# Nanobody edits against an IS150 InsJ-like helix-turn-helix protein

The target is the insertion element IS150 protein InsJ-like helix-turn-helix domain-containing protein from Campylobacterales.

Target sequence: MGKIKRLEIDETTSVVIREIIKEDHRYRVRKRANAILYKSQEYSVKEIANLLEVRADTVYEWICKYELEGVESFYDKQGRGRKSILKDSDADRIREQVINSPSVPVANAKVREKLKIFVHDNTLKNYLKKTQIELHKSKESTT

Starting nanobody (both chains are numbered sequentially): EVQLVESGGGLVQAGGSLRLSCVASGILTDGNLLAWYRQPPGNERDWVATIYRDIRAYADSVKGRFTVSRDNAKNTLYLQMNSLEPEDTATYYCWDNNRRIWGQGTLVTVSS

A model of the two together, with the target as the first chain:
């Protein structure tokens, strides 16, 4: 009876999730990690919701975010938009879209249009610096 | 296309040390979940170590002897292997979980 679709996680991801459950001091982070681990063990969303004492739609939300962002979805992020965030794993996609841009505002316009990611210019600027993505510098250095 | 290239393997006597490197052609950040695996001759690929943010985790067989680290500015993952034993003989692979890519592997042979 294969009616429950389990979430596939590999061993290295499982190890990270288990360490987060064991060691992270933030209750909400541990709870989100536990939800994903239970889902990988063939628990239904309803069972997970009961085990973690949350609503089923909350568990659905956590699973959906995990499928989009991986382990990064367990953490709250300061100052970012509700739906659109810059993930570290997005660096290659973002670089491809912004490589010919002369400035951060032009780059951000492309990110909004092509990737449907909505952040302030300073958020993108800090992300580009963190990920070491350089804009096209045909004249002057820009960031 | 992002590629991972391992280096640093070789022949070493038991008790010796080696440092493996894995250089990525793409950008690595703390959000990348990176790992080392190894495949002993004639066996399946086994997990060795994982690094993600401030988390470092190790297989029981290598705890205390191996250290995983990264240098994001160089897009490089490292594995320091100390107190090597013949059972550590394997091809070592780096793995980028976010991109779902393997490196080509580097052979480590530990002789008695």
């Amino acid at each position: 009876m294969g009616k429950i679709k389990r979430l596939e996680i590999d061993e290295t991801t499982s190890v990270v999730i288990r360490e987060i459950i064991k060691e992270d001091h933030r209750y909400r982070v541990r709870k989100r990690a536990n939800a994903i681990l239970y889902k990988s063990q063939e628990y239904s969303v309803k069972e997970i919701a009961n085990l973690l004492e949350v609503r089923a739609d909350t568990v659905y939300e956590w699973i959906c975010k995990y499928e989009l962002e991986g382990v990064e979805s367990f953490y709250d992020k300061q100052g970012r938009g509700r739906k659109s965030i810059l993930k570290d794993s997005d660096a290659d996609r973002i670089r491809e879209q912004v490589i010919n841009s002369p400035s951060v505002p032009v780059a951000n316009a492309k990110v909004r249009e092509k990737l449907k990611i909505f952040v302030h210019d300073n958020t993108l600027k800090n992300y580009l610096k963190k990920t070491q993505i350089e804009l096209h510098k045909s004249k002057e250095s820009t960031t | 296309e992002v590629q991972l290239v391992e280096s640093g393997g070789g022949l070493v006597q038991a008790g010796g040390s080696l440092r493996l490197s894995c250089v990525a052609s793409g950008i690595l950040t703390d959000g990348n979940l990176l790992a080392w695996y190894r495949q002993p001759p004639g066996n399946e690929r086994d997990w060795v170590a994982t690094i993600y943010r401030d988390i470092r985790a190790y297989a029981d067989s290598v705890k205390g002897r191996f250290t995983v680290s990264r240098d994001n500015a160089k897009n490089t993952l490292y594995l320091q292997m100390n107190s090597l034993e013949p059972e550590d003989t394997a091809t070592y692979y780096c793995w980028d979980n976010n991109r779902r890519i393997w490196g080509q592997g580097t052979l480590v042979t530990v002789s008695s």

Every structure and effect described here is predicted, and none rests on a binding measurement.

## CDR1 and CDR2

The binder's T29, in CDR1, makes no lasting contact with the target. If we introduce T29→R, should we expect the binder to improve?

No, expect no meaningful change. The arginine finds no regular partner either, although binder Y52 now leans on target E72. We keep the starting design.

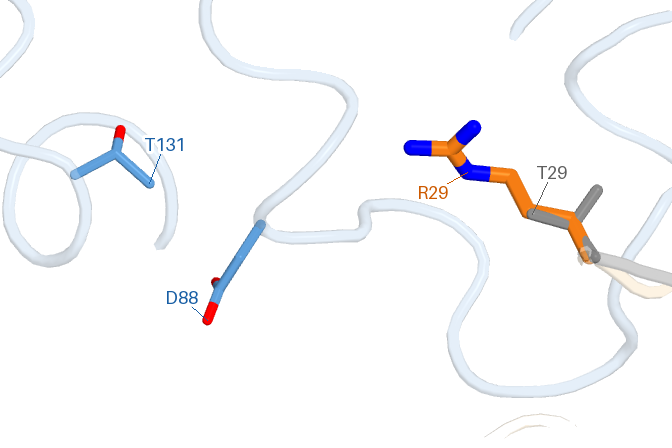
T29→R with target D88 and T131; in close-ups, the old side chain is gray, the new one orange and target residues blue. These views use one predicted model apiece and draw its polar contacts as dashes; the text follows the consensus of the predictions, so the two can differ.

Does the opposite charge at that free position, T29→D, weaken or strengthen the binder's grip?

Neither: the predicted grip is essentially unchanged. Aspartate also stays clear of the target, so charge here seems to matter little. T29 stays.

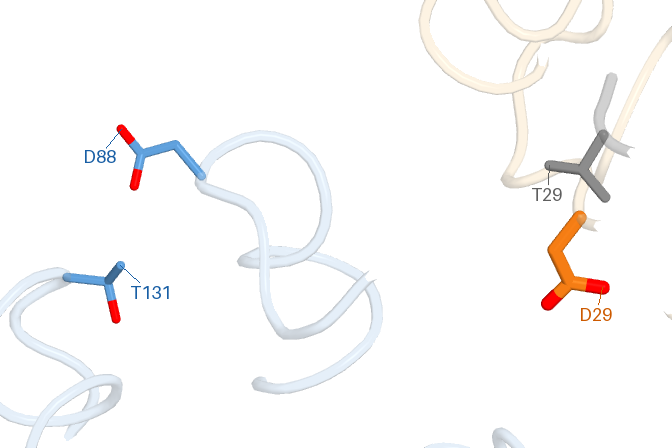
T29→D with target D88 and T131.

Binder L33 in CDR1 rests on target T12, T13 and V16. In CDR2, Y52 lies against target V16, V71 and Y75 and hydrogen-bonds to E72, while I55 covers target E19 and I20. What is the effect of L33→I + Y52→W + I55→A?

It is unfavourable: predicted binding suffers, and the mutant is dropped. I33 only grazes the target, and A55 no longer reaches target I20. W52 covers a broad patch but lacks the tyrosine's hydrogen bonds to target E72. Any of these losses could contribute.

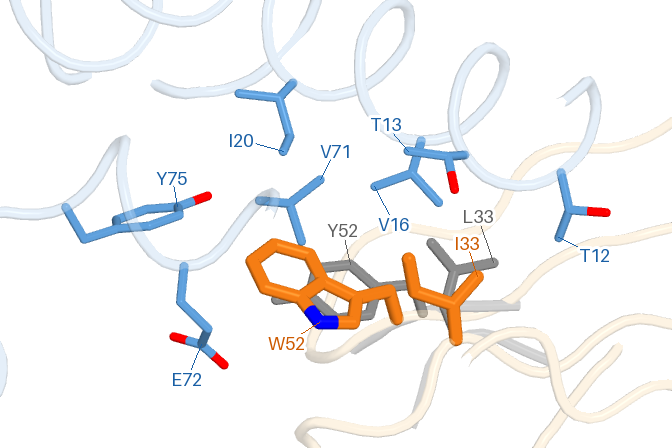
Y52→W and L33→I with target T12, T13, V16, I20, V71, E72 and Y75.

Consider T29→H + A57→H, where T29 is free and A57, in CDR2, just brushes target V15. Does the pair raise, lower or preserve binding?

It lowers predicted binding, so neither edit is kept. H29 remains free and H57 presses on target V15, but the binder moves, and its framework W47 loses target E11 and V15. The ring at 57 may be an awkward fit, though it is not tested alone.

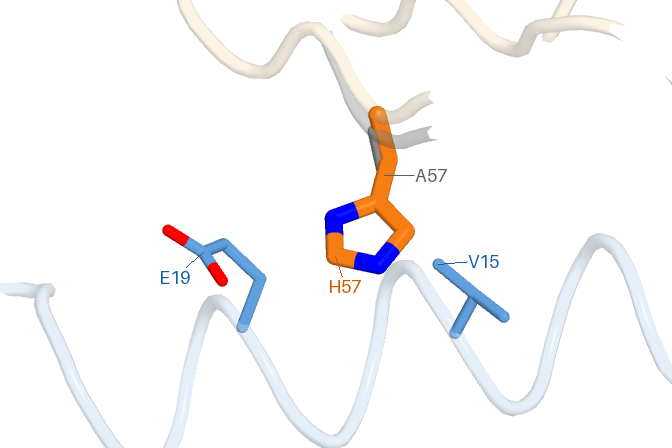
A57→H with target V15 and E19.

## Around the target's D10 to E23 stretch

Besides A57's light touch on target V15, the binder has a hydrogen bond from N97, in CDR3, to target T13. If we introduce A57→V + N97→R, should we expect improvement?

Yes, improvement is expected, and this becomes the best design so far. V57 fits against target V15 and E19, while R97 forms a salt bridge with target D10. Binder Y37 and W95 take over from A35 and T50 at target T12. A compact hydrophobic group and a matched charge are both plausible gains, and the credit cannot be divided.

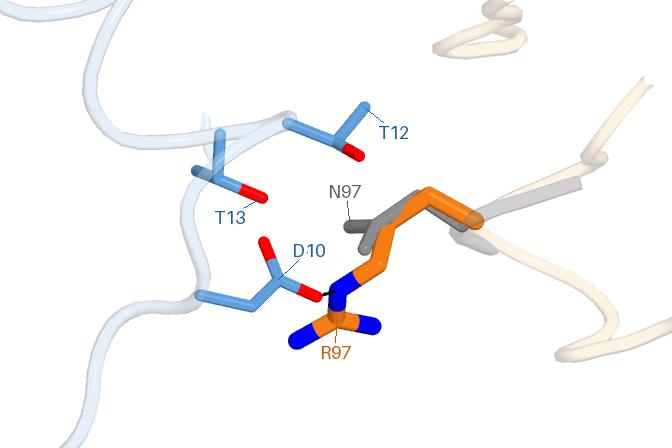
N97→R with target D10, T12 and T13.

Binder L33 still lies on target T12, T13 and V16. Does L33→I alone weaken or strengthen the grip?

Neither, according to the prediction, and L33 stays. Isoleucine holds target T12 and T13 and trades V16 for V71. A similarly sized hydrophobe appears to serve, which suggests that this edit alone does not explain the earlier triple mutant's decline.

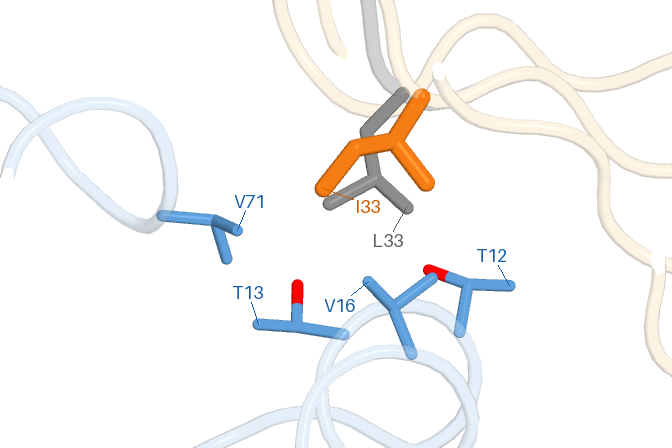
L33→I with target T12, T13, V16 and V71.

Binder G31 in CDR1 skims target E72, and T50 in CDR2 sits against target V15 and V16. How does G31→L + T50→R affect binding?

Very unfavourably: predicted binding suffers greatly, and the mutant is discarded. It cannot be placed reliably on the target, so its contacts are unknown. A long, charged arginine would be hard to fit against the valines, but the leucine may share the blame.

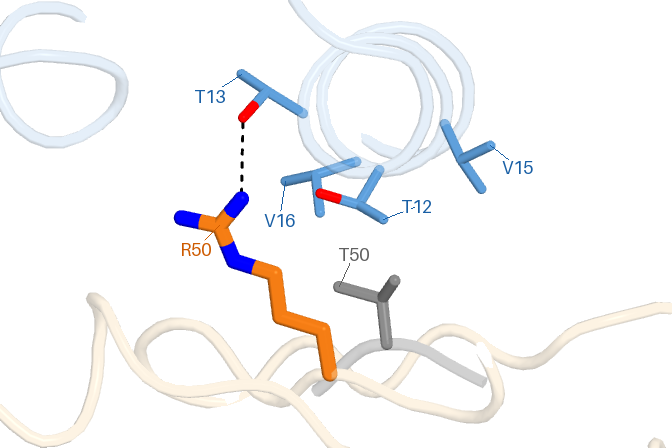
T50→R with target T12, T13, V15 and V16.

Consider L33→K, replacing the leucine that covers target T12, T13 and V16. Does it raise, lower or preserve binding?

It sharply lowers predicted binding, leaving no trustworthy arrangement of the complex. Lysine would probably bury its charge among uncharged side chains, a cost that leucine and isoleucine avoid. L33 is retained.

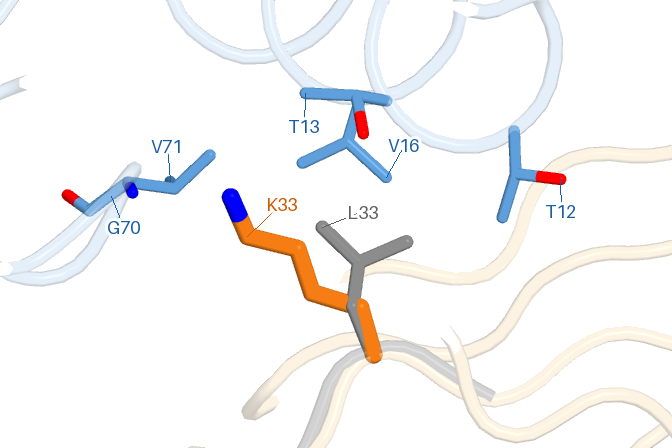
L33→K with target T12, T13, V16, G70 and V71.

Binder I55 touches target E19 and I20. If we introduce I55→W, should we expect a better binder?

No, expect about the same. Tryptophan keeps those partners, extends to target E23 and D24, and hydrogen-bonds to target Y75, while binder R53 loses Y75. There is apparently room for bulk here, but the wider footprint brings no clear benefit, and I55 stays.

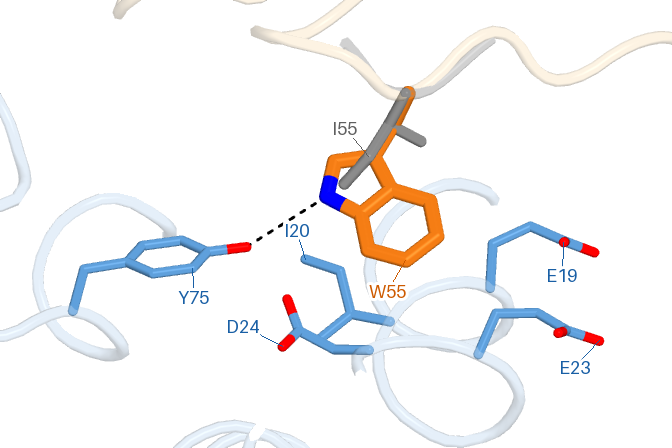
I55→W with target E19, I20, E23, D24 and Y75.

Binder A35, at the end of CDR1, is only just within reach of target T12. Does A35→L weaken or strengthen the grip?

It greatly weakens the predicted grip and is rejected. Leucine does meet target T12, but binder Y37 loses its hydrogen bond to that residue, L33 loses target T13, and W47 loses target E11. The larger side chain probably acts as a wedge between the proteins.

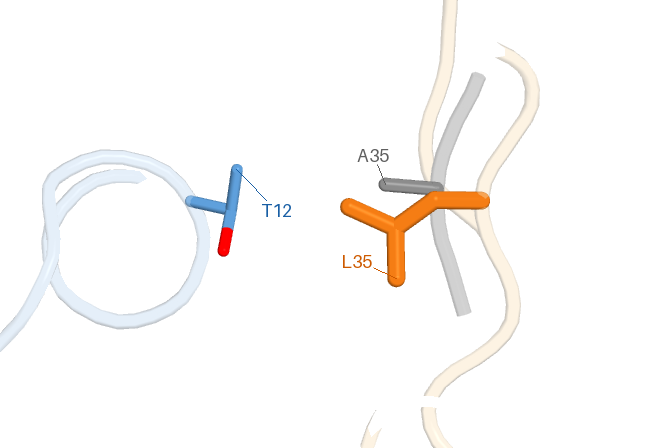
A35→L with target T12.

Binder L33 covers target T12, T13 and V16, and I55 covers target E19 and I20. What does L33→S + I55→K do to binding?

The effect is strongly unfavourable in the prediction, and both edits are dropped. The binder docks differently, with S33 hydrogen-bonding to target Y43 and K55 faintly touching target Y38 and L51. Replacing both hydrophobes with polar residues likely removes much of what held it at the original site.

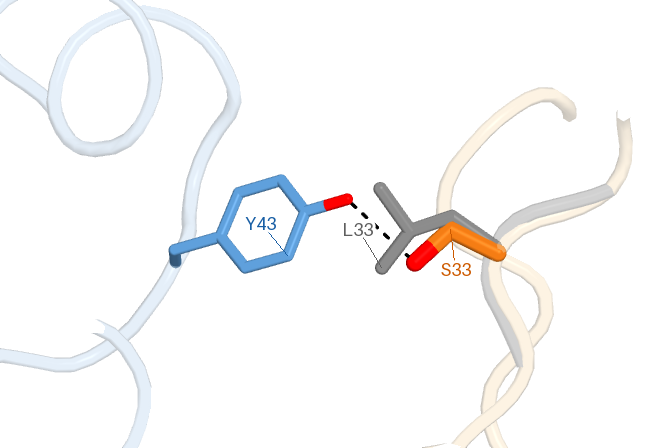
L33→S with target Y43.

## The charged contacts and nearby CDR1

Binder R53 in CDR2 forms a salt bridge with target E72 and rests on Y75, while R97 pairs with target D10. Consider R53→K + R97→N: is binding raised, lowered or preserved?

Predicted binding is preserved, and the best design so far stands. K53 keeps the arginine's partners. The binder settles a little differently, with N97 touching target T12 and hydrogen-bonding to T13, and binder R100 takes up the bridge to target D10. That substitute may be why R97 can be spared.

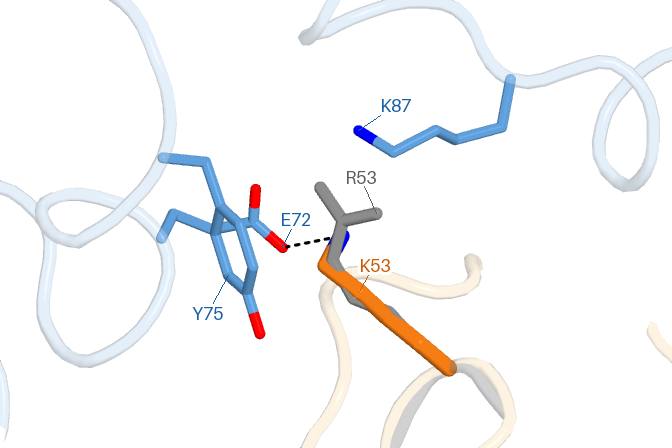
R53→K with target E72, Y75 and K87.

Binder T29 still has no regular partner on the target. If we introduce T29→Y, should we expect improvement?

Yes, improvement is expected, and the mutant becomes the best design so far. Y29 merely grazes target F118, and binder R53 loses its contact with target Y75. These contacts do not explain the gain.

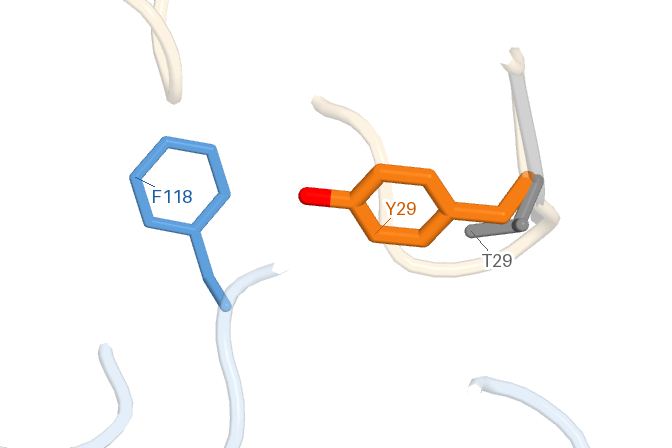
T29→Y with target F118.

Binder L28 in CDR1 and N98 in CDR3 do not engage the target, and G31 only skims target E72. Does L28→I + G31→Y + N98→D weaken or strengthen the grip?

It strengthens the predicted grip, and all the edits pass into the best design so far. Y31 lies against target E72, I28 and D98 remain free, and binder R97 gains contact with target T12 and a hydrogen bond to T13. The new ring may help, but indirect effects of the other edits cannot be excluded. Since position 31 can take bulk, T50→R looks the likelier cause of the G31→L + T50→R decline.

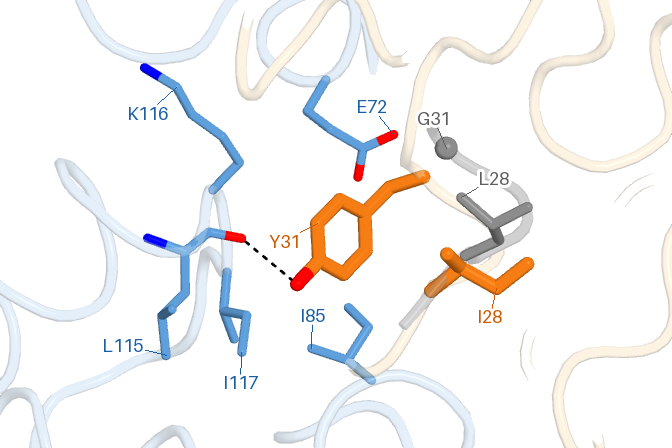
G31→Y and L28→I with target E72, I85, L115, K116 and I117.

Binder R97 now bridges to target D10, touches T12 and hydrogen-bonds to T13. What is the effect of R97→Y?

It is unfavourable: predicted binding falls, so R97 stays. The binder moves, and tyrosine lies against target D10 with neither the salt bridge nor the bond to T13. Asparagine made that bond and had binder R100 to cover target D10, which may explain why it was better tolerated.

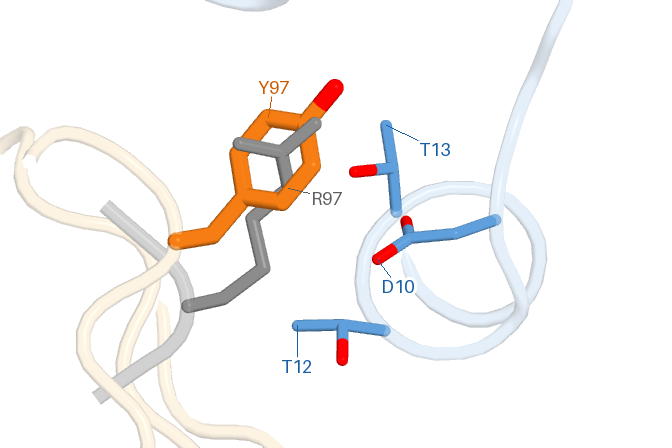
R97→Y with target D10, T12 and T13.

Consider R53→E, where the binder's arginine pairs with target E72 but also lies near the positive target K77. Does it raise, lower or preserve binding?

It lowers predicted binding drastically, with no dependable placement on the target, and R53 is kept. Glutamate would probably repel target E72, outweighing any attraction to K77. This fits the tolerance for lysine, which keeps the positive charge.

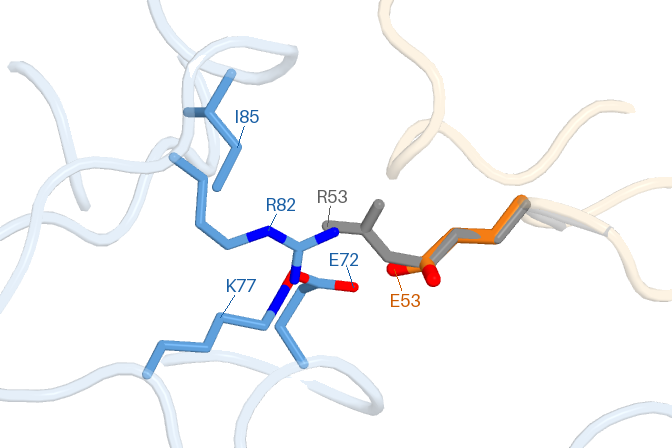
R53→E with target E72, K77, R82 and I85.

Binder Y52 lies on target V16, V71 and Y75 and hydrogen-bonds to E72. W95 in CDR3 rests on and hydrogen-bonds to target T12, and R97 engages target D10, T12 and T13. If we introduce Y52→L + W95→N + R97→Y, should we expect improvement?

No, expect a steep decline. No convincing complex emerges, and the mutant is discarded. R97→Y is already harmful alone, and losing the aromatic rings at 52 and 95 probably adds to the damage, in unknown shares.

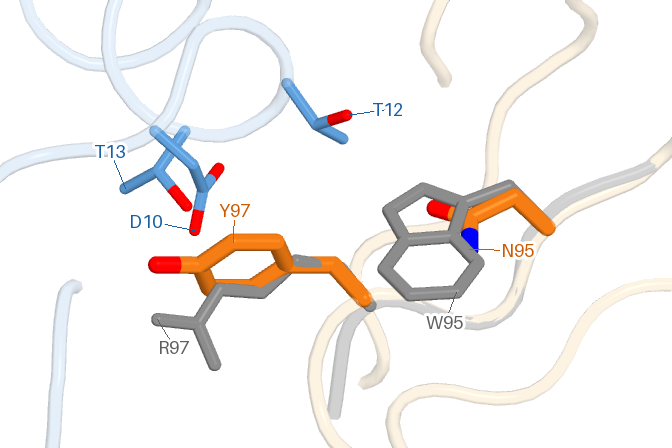
R97→Y and W95→N with target D10, T12 and T13.

## What this target wants from a binder

The best design overall carries L28→I + T29→Y + G31→Y + A57→V + N97→R + N98→D. It is predicted to bind far better than the start, with a confidently modelled interface.

Final sequence: EVQLVESGGGLVQAGGSLRLSCVASGIIYDYNLLAWYRQPPGNERDWVATIYRDIRVYADSVKGRFTVSRDNAKNTLYLQMNSLEPEDTATYYCWDRDRRIWGQGTLVTVSS

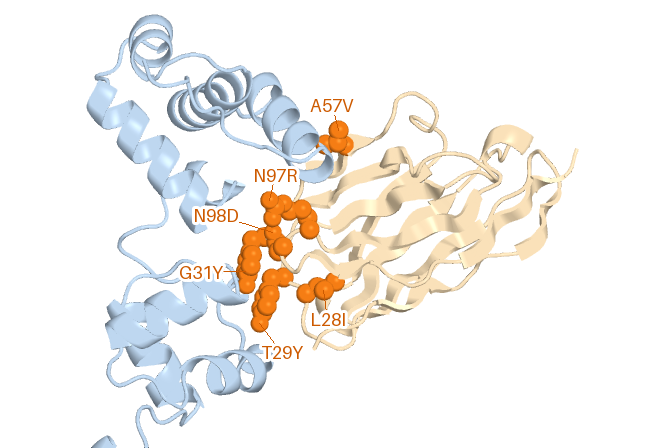
The whole final complex, with the target pale blue, the binder pale orange and side chains that differ from the start as orange spheres.

The predictions favor a largely hydrophobic cover over the target helix running from E11 to I20. Binder position 33 suits leucine or isoleucine, 55 takes isoleucine or tryptophan, and compact T50 and V57 sit beside the target's valines. Binder W47 rests on target E11 and V15, while Y37 and W95 hydrogen-bond to target T12. Binder Y52 joins ring packing on target V16, V71 and Y75 to a hydrogen bond with E72.

Around this core, the predictions favor positive charges facing the target's acids: arginine or lysine at binder 53 for target E72, and arginine at 97 for target D10, with R100 a possible stand-in. Tyrosine is also favored at binder 29, for unclear reasons, and at 31 as part of a combined edit.

They argue against lysine at binder 33, a bulky residue at 35, a negative charge at 53 and tyrosine at 97. Less directly, they disfavor arginine at 50, polar residues at both 33 and 55, and removing the rings at 52 and 95. An added contact appears worthwhile only if the surrounding fit survives.